# Side-chain changes in a minibinder against a bacterial PadR-domain protein

The target was a bacterial transcription regulator PadR N-terminal domain-containing protein.

Target sequence: MEPLARLGRATVDVLVELLADDRPRWGLELIKATGRPSGTVYPLLDRLEQAGWVTSSWDDDAGRRGPRRRLYALTPDGAAAARAAVRRATSARPARLAPRPVTG

Starting minibinder sequence: HITEEELDEIDFEKLSSKELKERFEKVFKKVGPIKEFEAIISLAKTREQLEAYLADQRELLKEEIRKQNQ

Predicted structure:
Amino acid sequence: MEPLARLGRATVDVLVELLADDRPRWGLELIKATGRPSGTVYPLLDRLEQAGWVTSSWDDDAGRRGPRRRLYALTPDGAAAARAAVRRATSARPARLAPRPVTG
Amino acid sequence: HITEEELDEIDFEKLSSKELKERFEKVFKKVGPIKEFEAIISLAKTREQLEAYLADQRELLKEEIRKQNQ
């Protein structure tokens, strides 16, 4: 799994939704839950998958016969990284007044 | 204008990938942003992925049609 140095707000929103439920999530569910456009969410999921944070699979439930759904789930390493990223995003306030680094 | 029934009549099995894209392009031009359609088709790498993405979009477009008819 590759670390991702910077995560945009939309990516954090998707990670929150993936963490909220342990089962694989339909891409449409993630689009609706985040309120983000499909054209934003699908590339985010692709990047997360390429980095090893997410895996995807086809929904092959025997009860479904039409076009297959693409399902997404966090990998074990991805879940750990997602929890850390979400913790950082929800704790964005400085814990104390820290001087701005001036070494550069 | 465009109805949910018209979206449900799009036959994923009978249409080629090109025809399927053309059919959805017409819908997006009338109901949703065409830029969203362009983004989605550029991401689909296989016929199966194209079908899955467009099946998702059919459901979202139905919701948009309902909003526009309110």

All structures and binding outcomes described here were predicted by computation, and none was measured.

## Binder helices 3 and 4 at target W58 and Y42

The first candidate carried E48D, at a glutamate in binder helix 4 that rested against target W58. The change was predicted to stabilize the complex greatly, and this design became the current lead. The aspartate still lay against target W58. Elsewhere, binder L43 reached target D46 and binder E51 reached target P67, while binder E59 left target L28. The shorter side chain may have let the helix sit more favorably, although its own contacts did not explain so large an effect.

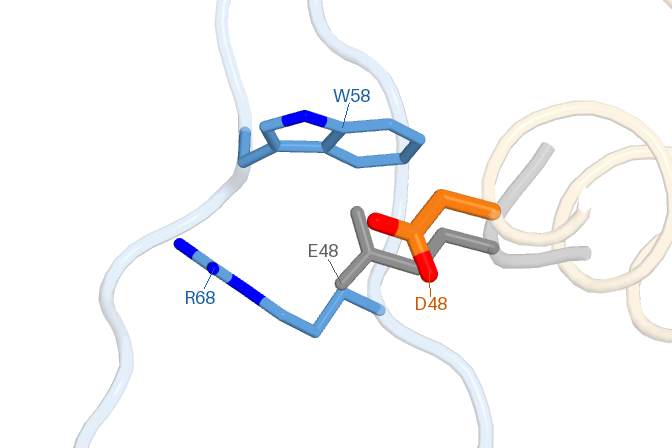
Binder change E48D beside target W58 and R68, with the old side chain in gray, the new one in orange and target residues in blue. Only one of the repeated predictions is pictured each time, with dashes for its possible hydrogen bonds; only those that persist from model to model count as bonds in the text.

I40Q replaced a helix 3 isoleucine that touched target Y42. Strong destabilization was predicted, and the change was dropped. The glutamine hydrogen-bonded to target S38 and the binder shifted, separating its L43 from target Y42 and D46 and its E36 from the backbone of target G39. A polar bond apparently could not replace nonpolar contact with the tyrosine ring.

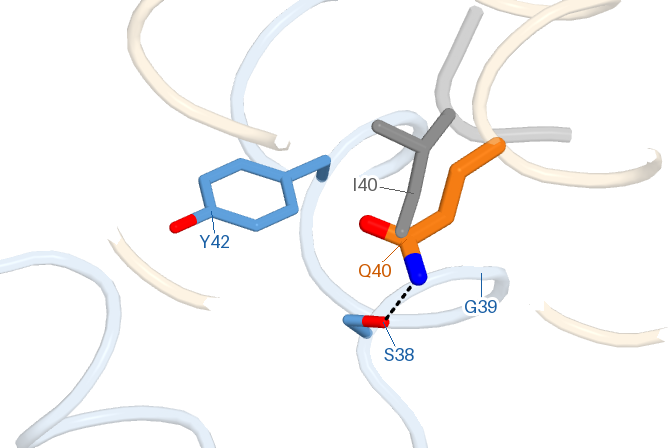
Binder change I40Q with target S38, G39 and Y42.

Y53F removed the hydroxyl from a helix 4 tyrosine that also leaned on target Y42. Predicted stability was essentially unchanged, so the current lead stood. Phenylalanine kept the contact, suggesting that the hydroxyl contributed little.

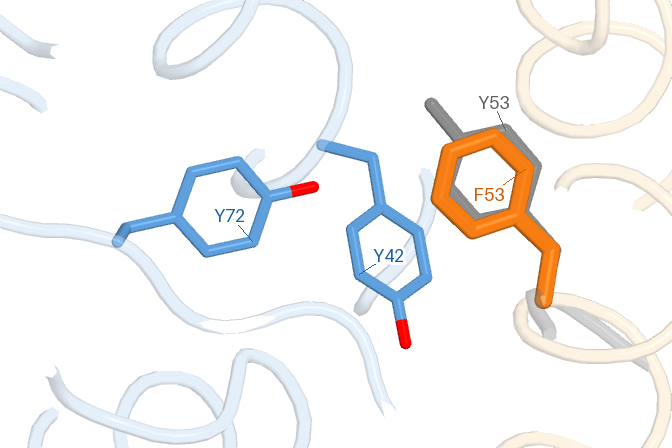
Binder change Y53F with target Y42 and Y72.

L60W enlarged a helix 4 leucine that lay against target L28 and K32. The complex was predicted to be about as stable as before, and the change was not kept. The binder was nevertheless modelled in a different orientation, with the tryptophan against target W58 and R68, so the result said little about how a large ring would fit the original site.

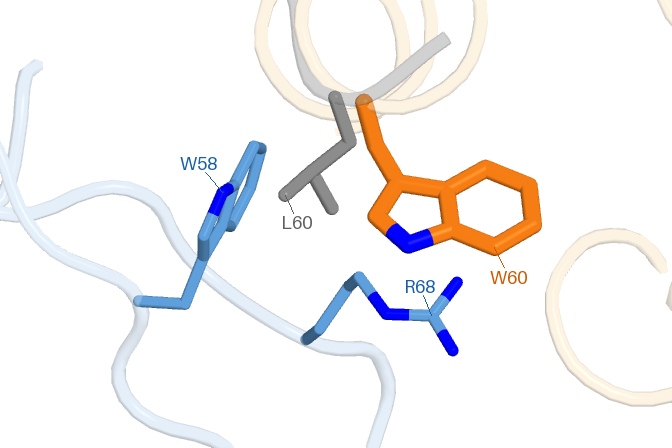
Binder change L60W with target W58 and R68, the old binder superimposed on the new pose.

## Binder helix 2 and the target loop around P67

V27L altered a helix 2 valine that had no persistent contact with the target. The prediction was neutral, and valine was retained. Leucine formed no lasting contact either, and the packing gained elsewhere, by binder E59 with target L28 and binder E63 with target K32, brought no evident benefit.

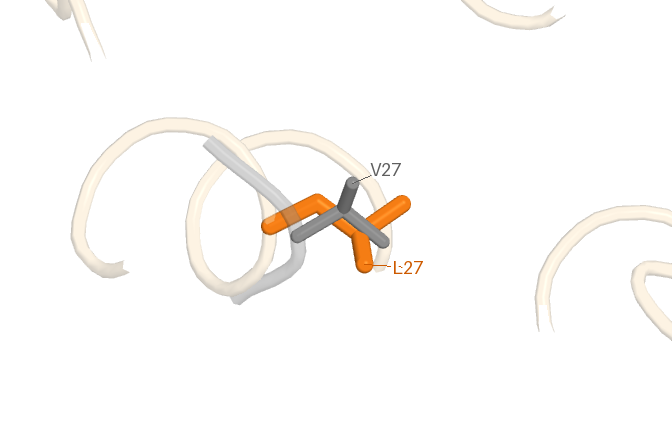
Binder change V27L, with no target residue near enough to be drawn.

In the next candidate, R58W replaced a helix 4 arginine that only grazed target P67. It was predicted to stabilize the complex and joined E48D in the current lead. The new tryptophan lay against target G66 and P67, and the binder shifted. Binder Q49 gained a hydrogen bond to target D46, while binder E51 met target W58 and formed a salt bridge with target R68. Binder E36, I40 and L43 lost their contacts with target G39, Y42 and D46, respectively. Glycine and proline offer a compact surface that suits a broad aromatic ring, which probably helped, as the rearranged contacts may have too.

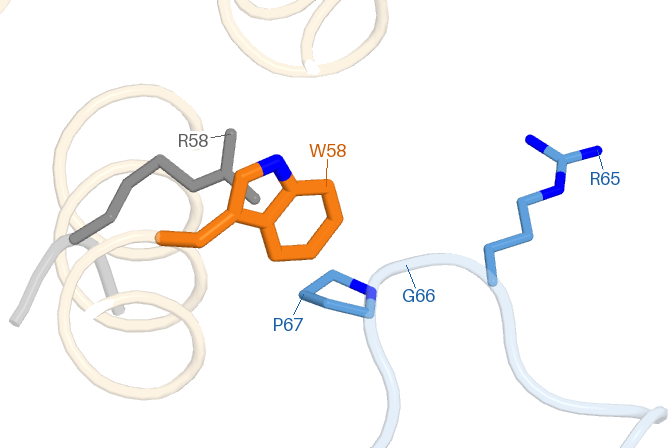
Binder change R58W with target R65, G66 and P67.

## The target strands at W58 and R70

D48E restored the original glutamate where the binder's aspartate now touched target W58 and formed a salt bridge with target R70. This reversal was predicted to destabilize the complex, so aspartate stayed. Glutamate kept both interactions and also packed against target R70, while binder I40 regained target Y42 and binder E59 paired with target R64. These contacts did not account for the loss, but the result agreed with the earlier preference for the shorter acid.

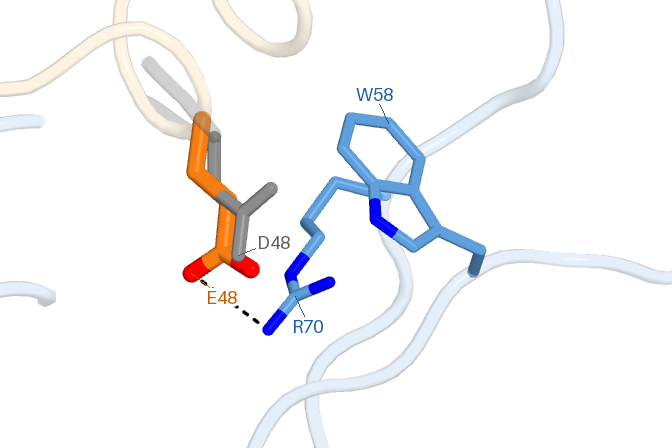
Binder change D48E with target W58 and R70.

A52I+E59H altered two helix 4 residues. The alanine had sat against target W58 and R70, and the glutamate had touched target W26 and L28 while forming a salt bridge with target R69. A less stable complex was predicted, and neither change was kept. Isoleucine retained the alanine's partners. Histidine contacted target W26, P67 and R69 and hydrogen-bonded to the P67 backbone, but the salt bridge was gone, as were the links from binder K45 to target D46 and the hydrogen bond from binder D56 to target W26. Crowding at position 52 or the lost charge at 59 could have been responsible.

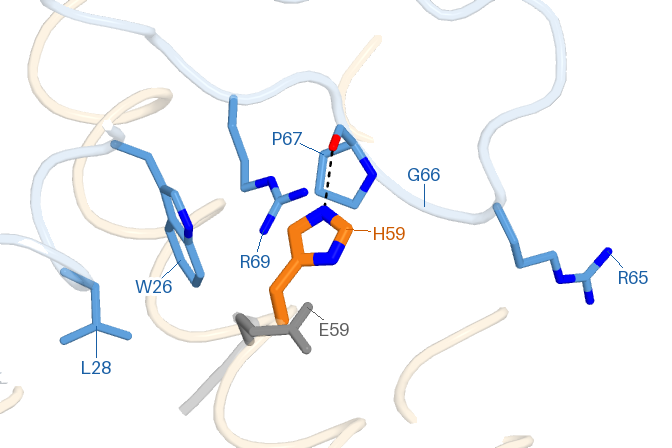
Binder change E59H with target W26, L28, R65, G66, P67 and R69.

## The target surface around S38 and L28

A39L+K62L placed leucines in helices 3 and 4, at positions with no consistent target contact. Together they were predicted to stabilize the complex, and both entered the current lead. Binder L39 only brushed target S38 and G39, and binder L62 made no steady contact, although binder E4 gained a salt bridge with target R65 and binder W58 now touched that arginine as well. The leucines' own contacts explained little. An indirect effect on the binder's helices was possible, and neither change could be credited alone.

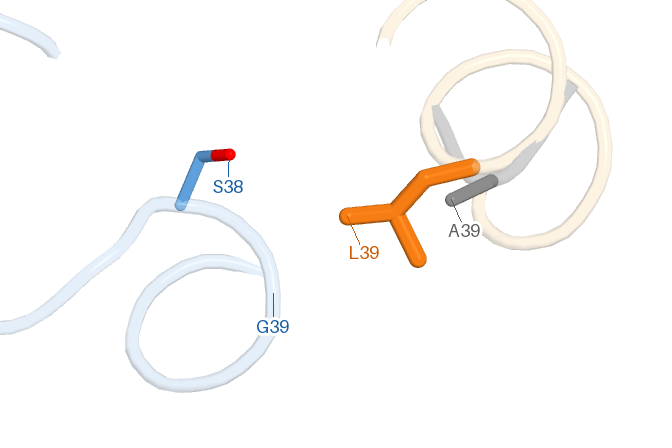
Binder change A39L with target S38 and G39.

L60P put proline into helix 4 in place of a leucine touching target L28. It left predicted stability about level and was not adopted. Proline still met target L28. Binder E13 paired with target R68 and binder L39 settled against target G39, whereas binder E59 left target W26 and L28 and binder D56 lost its hydrogen bond to target W26. Gains and losses may have cancelled, though proline generally strains a helix.

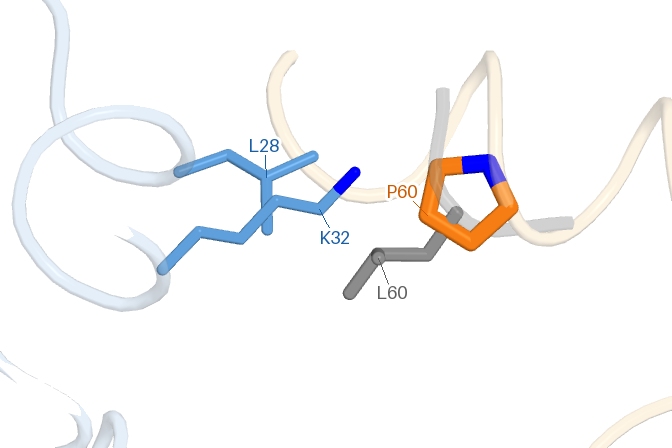
Binder change L60P with target L28 and K32.

D56V replaced a helix 4 aspartate that hydrogen-bonded to target W26 and Y42 and touched target L28. The change was predicted neither to stabilize nor to destabilize the complex appreciably, and aspartate remained. Valine rested against target W26 and L28, so nonpolar contact plausibly made up for the missing hydrogen bonds.

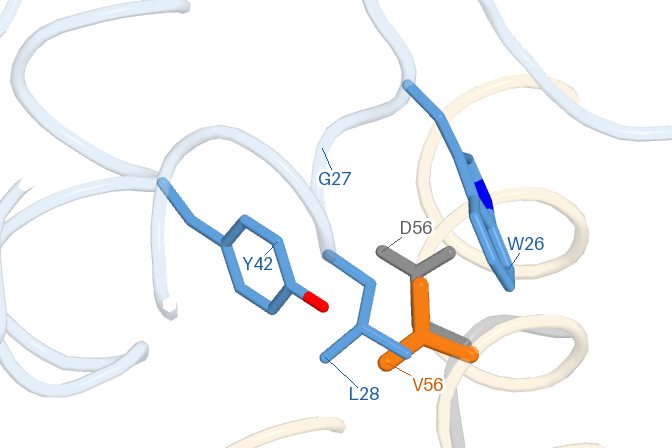
Binder change D56V with target W26, G27, L28 and Y42.

E36L+A52L changed the helix 3 glutamate that hydrogen-bonded to target S38 and the helix 4 alanine beside target W58 and R70. The pair was predicted to destabilize the complex severely and was discarded. The binder could not be placed reliably, so no new contacts could be assigned. Leucine cannot make the glutamate's hydrogen bond, and extra bulk at position 52 was again a possible cause, but neither change was tested alone.

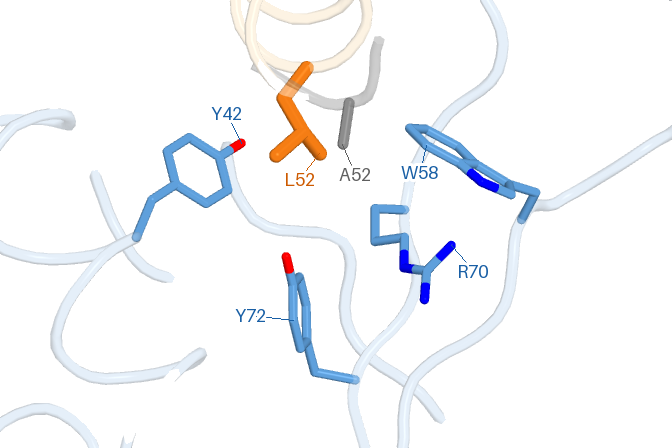
Binder change A52L with target Y42, W58, R70 and Y72.

E59V removed the helix 4 glutamate that lay against target W26 and L28 and paired with target R69. With little difference in predicted stability, the current lead was retained. Valine preserved the packing without the salt bridge. The charge therefore appeared dispensable, making its loss a less likely explanation for the A52I+E59H result.

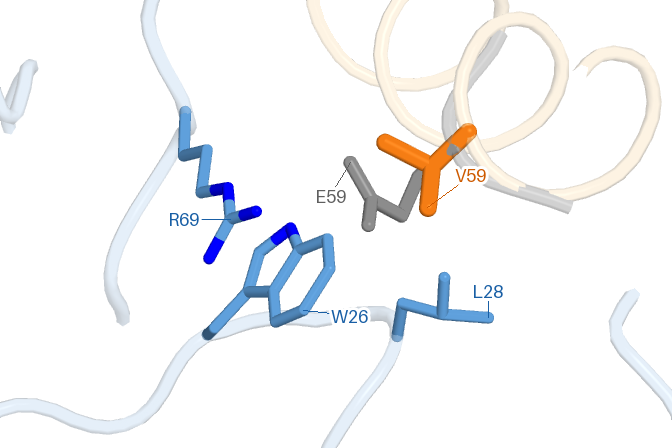
Binder change E59V with target W26, L28 and R69.

## The target's aromatic side chains and neighboring prolines

D56F+W58F introduced phenylalanines into helix 4. Binder D56 had hydrogen-bonded to target W26 and Y42 and touched target L28, while binder W58 had covered target R65, G66 and P67. The prediction was a large destabilization, and the candidate was set aside. Binder F56 met target G27, Y42 and Y72, and binder F58 reached only target G66 and P67. The binder shifted, losing the salt bridges from its E4 and K45 and the contact of its L43 with target Y42. A ring at position 56 may have been too bulky where valine had fitted, or the smaller ring at 58 may have held the loop less well.

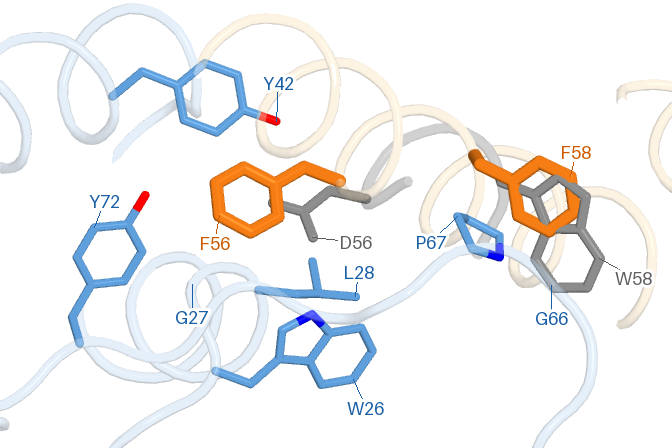
Binder changes D56F+W58F with target W26, G27, L28, Y42, G66, P67 and Y72.

D48F replaced the helix 4 aspartate that touched target W58 and R70 and formed a salt bridge with the latter. It was predicted to destabilize the complex markedly and was not carried forward. Phenylalanine contacted both residues but could not pair with the arginine's charge. Binder K45 and Q49 lost their bonds to target D46, and binder D56 exchanged its hydrogen bond to target W26 for one to the backbone of target L28. Taken with the glutamate results, this suggested that the site suited a side chain both short and acidic.

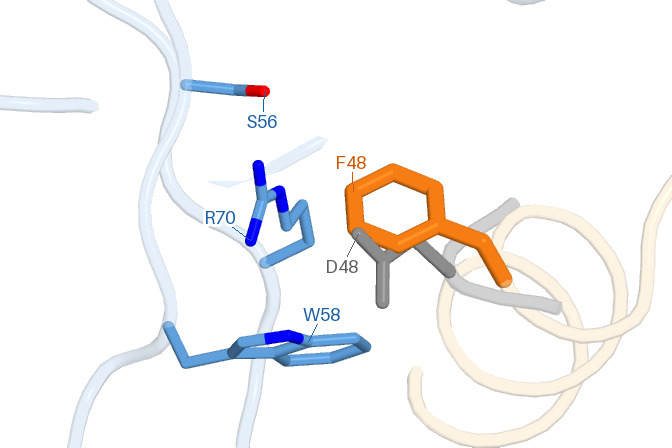
Binder change D48F with target S56, W58 and R70.

L43F+E51K changed a helix 3 leucine lying against target Y42 and P43 and a helix 4 glutamate that touched target W58 and paired with target R68. Destabilization was predicted, and the current lead stood. Phenylalanine contacted target G39 and P43 but not Y42, and lysine kept target W58 without the salt bridge. Either the lost tyrosine contact or a positive charge near target R68 could have explained the result.

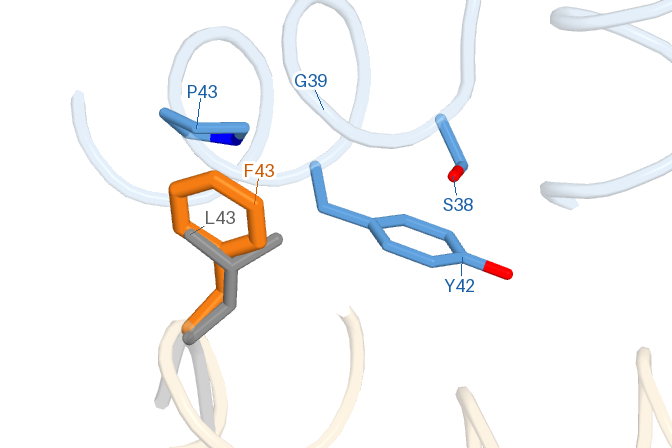
Binder change L43F with target S38, G39, Y42 and P43.

## The interface as a whole

The best design carried A39L+E48D+R58W+K62L. It was predicted to form a far more stable complex than the starting design, and its interface was modelled with confidence.

Final minibinder sequence: HITEEELDEIDFEKLSSKELKERFEKVFKKVGPIKEFELIISLAKTRDQLEAYLADQWELLLEEIRKQNQ

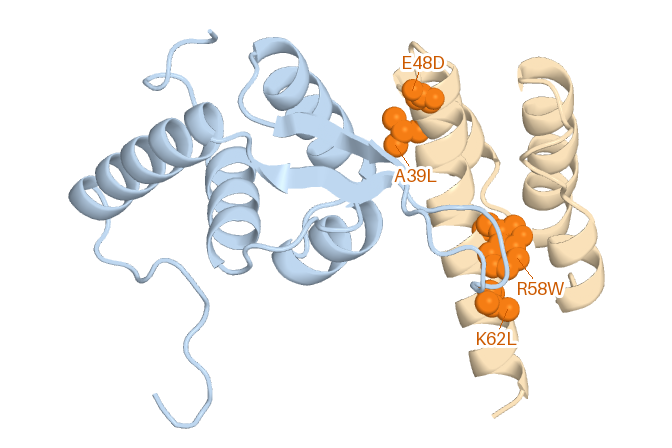
The whole final complex, with the target in pale blue, the binder in pale orange and side chains that differ from the start as orange spheres.

The predictions favored an interface carried mainly by binder helix 4, with a short acid at position 48 facing target W58 and R70 and a tryptophan at 58 across the target loop from R65 to P67. In helix 3, they favored aliphatic residues at 40 and probably 43 against target Y42, which either tyrosine or phenylalanine at binder position 53 could also meet. Leucines at 39 and 62 were favored as a pair. Binder positions 56 and 59 each tolerated valine, and the changes at 27 and 60 made little difference.

The predictions disfavored glutamine at binder position 40 and a longer or aromatic side chain at 48. With less certainty, because the changes came in pairs, they also favored keeping glutamates at 36 and 51, keeping position 52 small, and avoiding bulky rings at 43 and 56.